Biochemist: How does the starting design, a 71-residue minibinder, sit on the XisI protein from Herpetosiphon?

The target sequence is MAMPCPDTLGACTMQTVFDREQQQYMVVVAGWHGQHRIHQCLVHIAYHDERVWIHCDHTIHGIPERLIAAGIPASRILQVFPLASLRIP

The binder starts as QNRLFLAFLKGLSRRAVYRLMKQAIRQGNVEEAERALRELLRQGGSISFTEMAYLIIDVIAAIISQKERRQ

A model of the two together, with the target as the first chain:
Amino acid sequence: MAMPCPDTLGACTMQTVFDREQQQYMVVVAGWHGQHRIHQCLVHIAYHDERVWIHCDHTIHGIPERLIAAGIPASRILQVFPLASLRIP
Amino acid sequence: QNRLFLAFLKGLSRRAVYRLMKQAIRQGNVEEAERALRELLRQGGSISFTEMAYLIIDVIAAIISQKERRQ
Repeated sequence: MAMPCPDTLGACTMQTVFDREQQQYMVVVAGWHGQHRIHQCLVHIAYHDERVWIHCDHTIHGIPERLIAAGIPASRILQVFPLASLRIP
Repeated sequence: QNRLFLAFLKGLSRRAVYRLMKQAIRQGNVEEAERALRELLRQGGSISFTEMAYLIIDVIAAIISQKERRQ
């Protein structure tokens, strides 16, 4: 089953898990959509070896563009397989 | 810890917190941006998941960009 993020914050919340010591940045969606428990990673970004590693991206494919806009060179941005970038917006 | 700034944020409307967050990002004040983001998440409200996700990504980008400058 595809696990797209709902477009509203209804019965779900977005929670951040930022660990600056380990350079791990996660966004988790948790809550309920109807009777279904929602608990999934929306975004997982790691920074190490002078590179930004995108481990999970269930957004509308905006992470690399926003990282570049913030001044991070495209050559330092890596999307890690499996195919998180193929998620449907 | 800037607990006084967090208390100040809790007295602001969601729109005011949003504006402070964007200003902090533009100014490179990553600490203020993260605190404002946490307040937006606490307030919740009418912000869509898509818009909230992009705000969070902008703060992550600012944190990482700050780390690159300090190398």

Structural biologist: Every structure and binding outcome here is computed, not measured. The binder's fourth helix lays I56, I57, I60, I63 and I64 against a largely hydrophobic surface that includes target F18, Y25, V27 and I45. Binder F49 and M52 meet target M14, and the third helix adds L37 and L41. Binder E34, D58 and E68 form salt bridges with target R20, R66 and R76, respectively.

Biochemist: Is complex formation favoured or disfavoured by I60E?

Structural biologist: Strongly disfavoured, in the prediction. Binder I60 nestles among target F18, Y25 and I45, and with glutamate there, no reliable binding arrangement emerges. Burying a charge among those side chains is probably too costly. The start remains our working design.

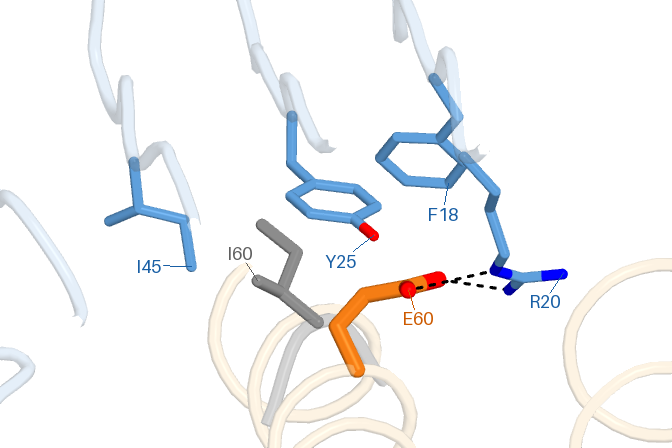
Binder I60E is shown near target F18, Y25 and I45, with the old side chain gray, the new one orange and target residues blue. These views use one predicted model apiece and draw its polar contacts as dashes; the discussion ignores those that don't recur across predictions.

Biochemist: Is the M52Y/I63A variant a stronger binder?

Structural biologist: No, it's predicted to be far weaker, so we drop it. Binder Y52 still touches target M14, but A63 loses target F18 while retaining R20 and Y25. Binder A53 and A61 also lose contacts. A bulky ring at 52 or thinner packing at 63 could be responsible.

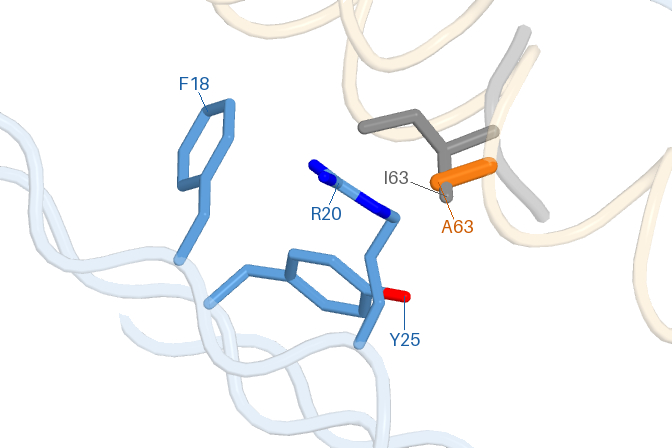
Binder I63A is shown with target F18, R20 and Y25.

Biochemist: Does F49M/M52F make a better or a worse binder?

Structural biologist: A much worse one, as modelled, and it is discarded. Binder M49 keeps the backbone hydrogen bond to target D7 but gives up target C5 and P6, while binder F52 stays against target M14. Both variants with an aromatic residue at 52 fare badly, hinting at a poor fit, though neither isolates it.

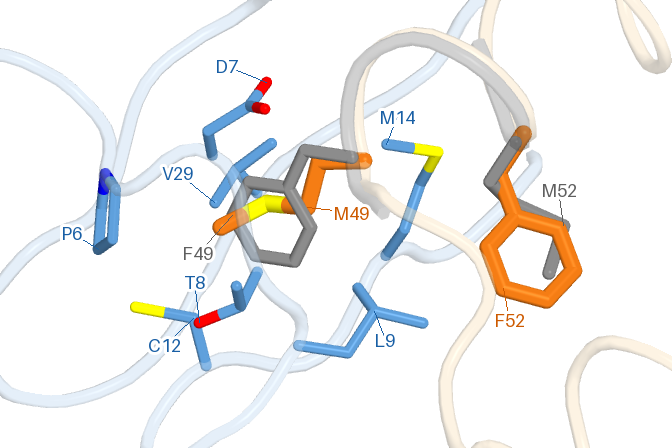
Binder F49M/M52F is shown with target P6, D7, L9, C12 and M14.

Biochemist: Does G44D favour or disfavour the complex?

Structural biologist: It's predicted to disfavour it, so glycine stays. Neither residue at this binder loop position steadily touches the target, although binder L37 loses target F18. The contacts explain little; perhaps the loop needs glycine's backbone freedom.

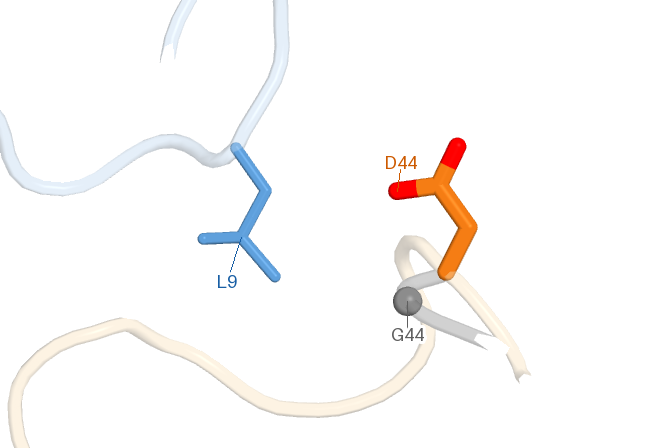
Binder G44D is shown with target L9.

Biochemist: Does F49R/Q71M bind more strongly?

Structural biologist: No, it's expected to bind about as well, and isn't kept. Binder R49 retains only target M14, losing phenylalanine's contacts around target P6, D7 and L9. At the binder's tail, Q71 grazes the target and M71 makes no lasting contact. The extensive packing of F49 appears replaceable.

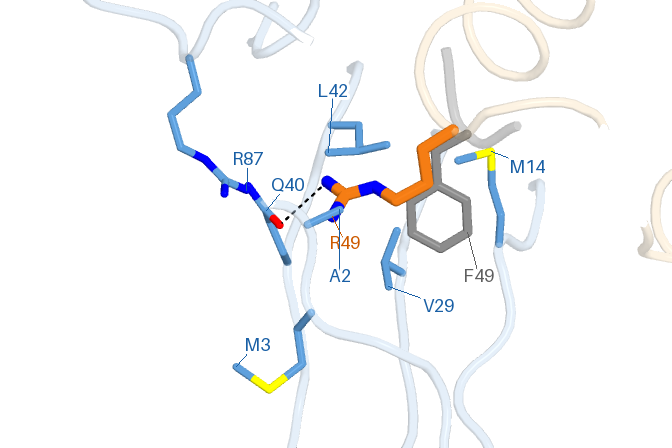
Binder F49R is shown with target M14, V29, Q40 and L42.

Biochemist: Is the binder better or worse with I64Q?

Structural biologist: Far worse, by prediction, so isoleucine stays. Binder I64 fits among target Y25, Y47, V52 and I72, whereas the glutamine variant cannot be placed with confidence. A polar amide presumably sheds water there without finding adequate hydrogen-bond partners.

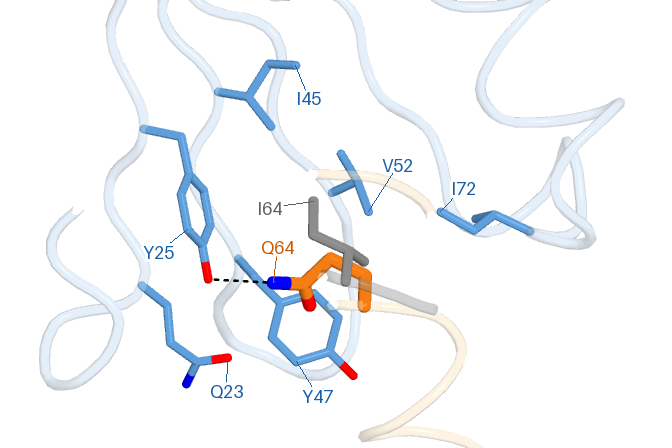
Binder I64Q is shown with target Y25, Y47, V52 and I72.

Biochemist: Is complex formation favoured or disfavoured by L37I?

Structural biologist: Neither; predicted formation is essentially unaffected, and we keep leucine. In the third helix, binder L37 rests on target F18, while isoleucine only brushes target T16. Binder Y54 meanwhile gains contacts with the target loop around T59, which may compensate.

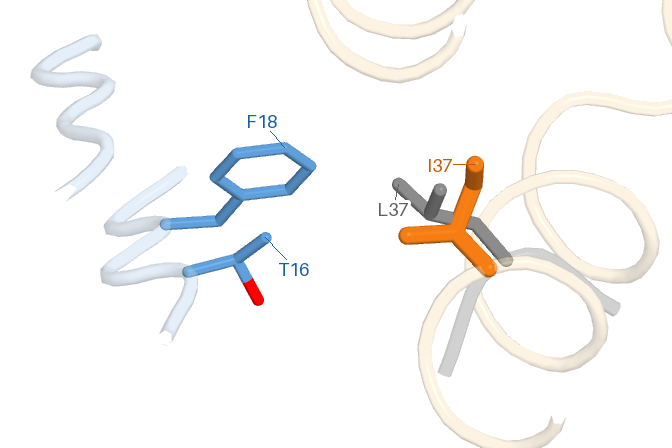
Binder L37I is shown with target T16 and F18.

Biochemist: Is the E31D/F49R variant a stronger binder?

Structural biologist: Yes, it's predicted to be stronger, and it becomes the working design. Binder E31, in the third helix, hardly meets target R20, but the shorter aspartate forms a salt bridge with it. Binder R49 lies against target D7 and M14, a smaller footprint than phenylalanine's. Since F49R/Q71M changes little, the new bridge is a plausible cause, but E31D is never tried alone.

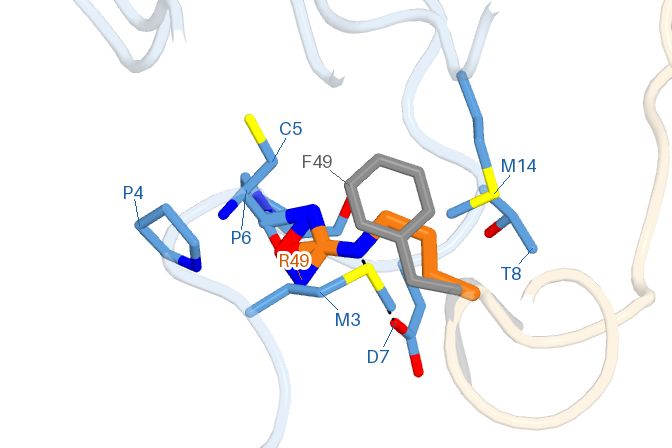
Binder F49R is shown with target C5, P6, D7 and M14.

Biochemist: Does I56A turn that into a better or a worse binder?

Structural biologist: A better one, as computed, and we carry it forward. Binder I56 presses on target M14, T16, F18 and V27; alanine merely skims the last three. However, binder I57 now reaches target V43, and binder Y54 gains target T59 while losing a hydrogen bond. A smaller side chain may let the helix settle more comfortably against the target's strands.

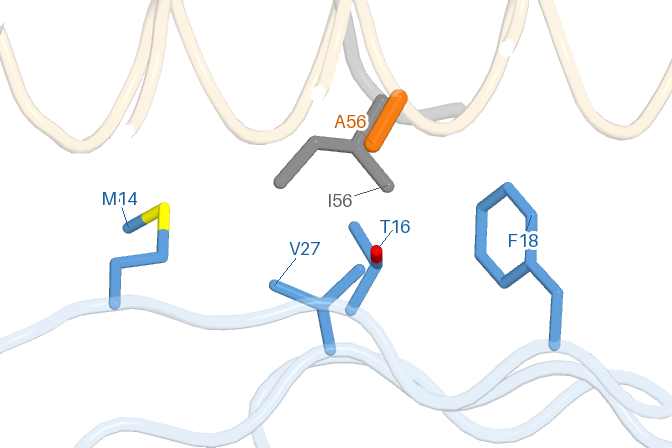
Binder I56A is shown with target M14, T16, F18 and V27.

Biochemist: Does L41K/R49V favour or disfavour association?

Structural biologist: It disfavours it in the prediction, so neither replacement stays. In the working design, binder R49 forms a salt bridge with target D7 and a hydrogen bond to the backbone of target C5. Valine loses both and scarcely reaches the surface. Binder K41 keeps target M14 and adds a hydrogen bond to target T16. I suspect the lost arginine, though lysine could contribute.

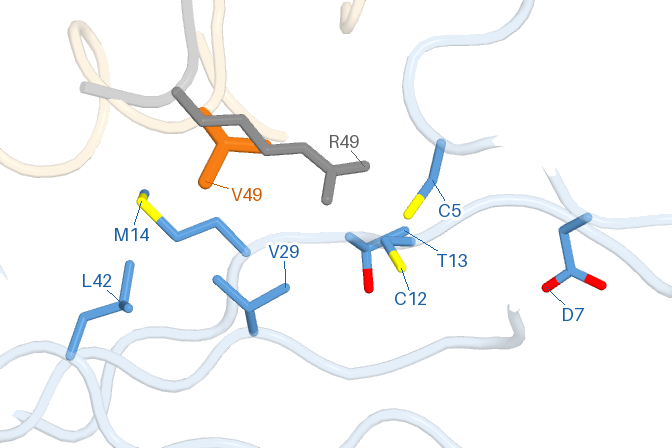
Binder R49V is shown with target C5, D7, M14, V29 and L42.

Biochemist: Does the L41A variant bind more strongly?

Structural biologist: No, its modelled binding is about the same, and leucine stays. Even alanine touches target M14 from this third-helix position, and binder Y54 and I57 pick up contacts elsewhere. Leucine's bulk seems dispensable here.

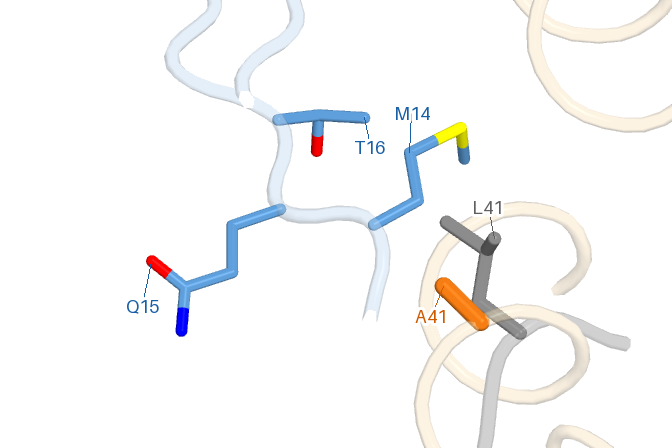
Binder L41A is shown with target M14, Q15 and T16.

Biochemist: Would R3P/T50E give a better or a worse binder?

Structural biologist: A better one, by prediction, and this is now the working design. Binder T50, initially hydrogen-bonded to target D7, has no steady partner by this stage. Glutamate reaches target T59 and I60 and hydrogen-bonds to the latter's backbone. Binder Y54 also gains target H61, and binder I57 gains target L67. Neither arginine nor proline at binder position 3, in the first helix, holds a target contact. A firmer grip on the target loop is the likelier explanation, but an indirect effect of proline remains possible.

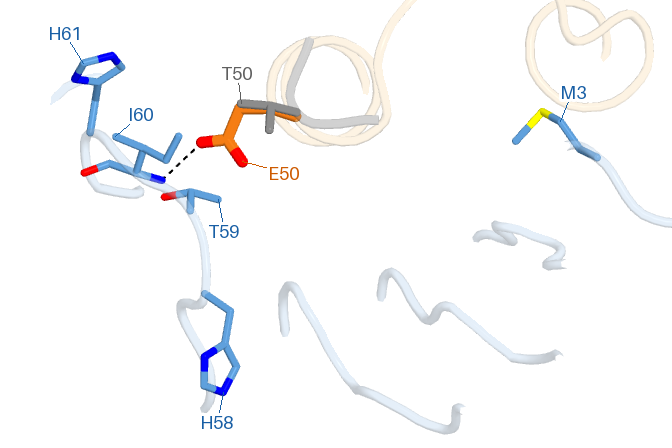
Binder T50E is shown with target H58, T59, I60 and H61.

Biochemist: Is complex formation favoured or disfavoured by V30T/E68K?

Structural biologist: Neither, as computed, so the pair isn't adopted. Binder T30 keeps valine's backbone hydrogen bond to target R20 and adds another hydrogen bond to it. Binder K68 still leans on target Y47, but the salt bridge with target R76 gives way to neighbouring positive charges. Gain and loss may cancel, or both may be small.

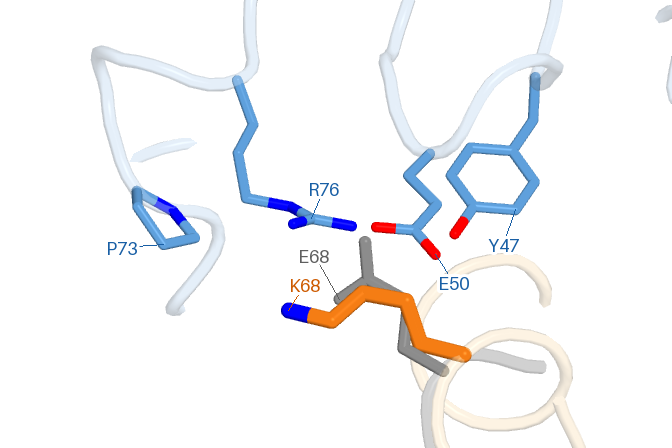
Binder E68K is shown with target Y47 and R76.

Biochemist: Is the E34K/E50L variant a stronger binder?

Structural biologist: No, it's predicted to be far weaker, and both glutamates stay. Binder K34 loses target F18 and puts a positive charge beside target R20 in place of a salt bridge; binder V30 loses its hydrogen bond there too. Binder L50 retains target T59, but its side chain cannot hydrogen-bond to the backbone of target I60. Either disruption could account for the drop.

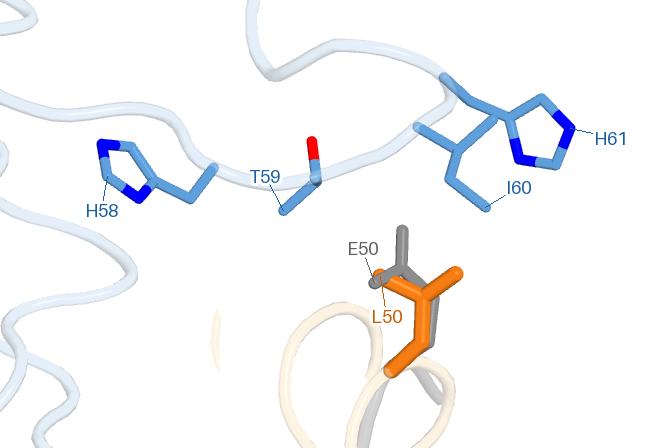
Binder E50L is shown with target T59, I60 and H61.

Biochemist: Does L55F make the binder better or worse?

Structural biologist: Neither; it stays comparable in the model, and we retain leucine. Binder L55 only grazes target R66, and phenylalanine finds no lasting partner. Binder Y54 loses a hydrogen bond to the backbone of target I60, apparently at little cost.

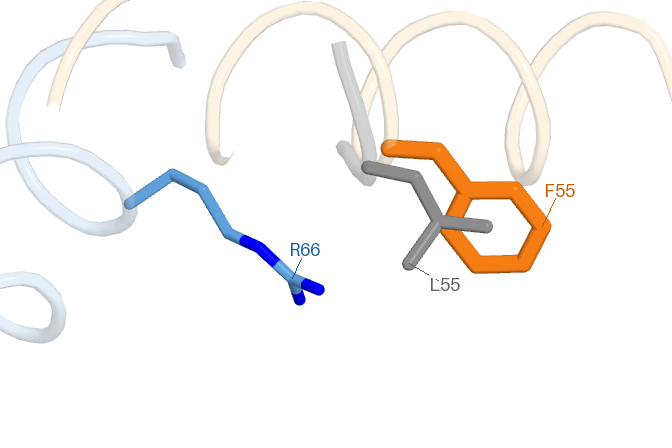
Binder L55F is shown with target R66.

Biochemist: Does Y54Q/E68Q favour or disfavour the complex?

Structural biologist: Neither; predicted formation is about the same, so the working design stands. Binder Q54 keeps target R66 but loses tyrosine's hold on the target loop from T59 to H61. Binder E50 gains a hydrogen bond to the backbone of target H61, perhaps filling in. Binder Q68 stays on target Y47 and trades the salt bridge with target R76 for a hydrogen bond.

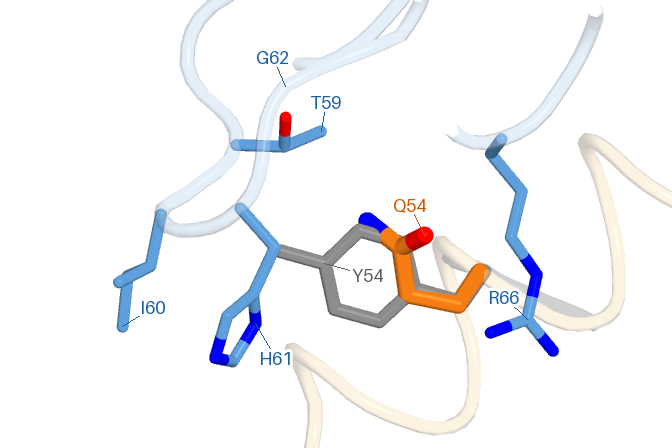
Binder Y54Q is shown with target T59, I60, H61 and R66.

Biochemist: Which design is best overall?

Structural biologist: The one carrying R3P/E31D/F49R/T50E/I56A. It is predicted to bind far better than the start, with a confidently modelled interface.

Its sequence is QNPLFLAFLKGLSRRAVYRLMKQAIRQGNVDEAERALRELLRQGGSISREEMAYLAIDVIAAIISQKERRQ

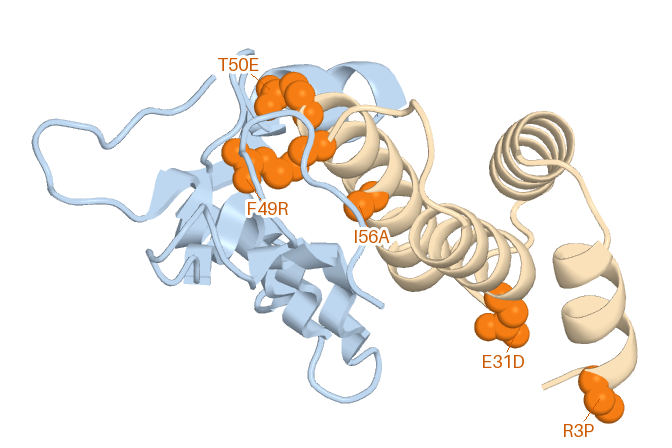
The final complex is shown with the target pale blue, the binder pale orange and side chains that differ from the start as orange spheres.

Biochemist: What does this target want from a binder?

Structural biologist: The predictions favour a helix with a hydrophobic centre: binder I60 against target F18, Y25 and I45, and binder I64 against target Y47, V52 and I72, flanked by binder I57 and I63. At binder position 56, alanine does better than isoleucine despite touching less.

Around that centre, they favour matched polar groups, though this evidence comes from paired replacements: acidic binder residues at 31 and 34 for target R20, arginine at 49 for target D7, and glutamate at 50 for the backbone of target I60. Binder D58 pairs with target R66 but is never varied. Binder positions 37, 41, 54, 55 and 68 tolerate some change.

Above all, the predictions argue against charged or polar side chains at binder positions 60 and 64, and they prefer glycine to aspartate at 44. More tentatively, they discourage aromatic rings at 52, alanine at 63, valine at 49, leucine at 50 and a positive charge facing target R20.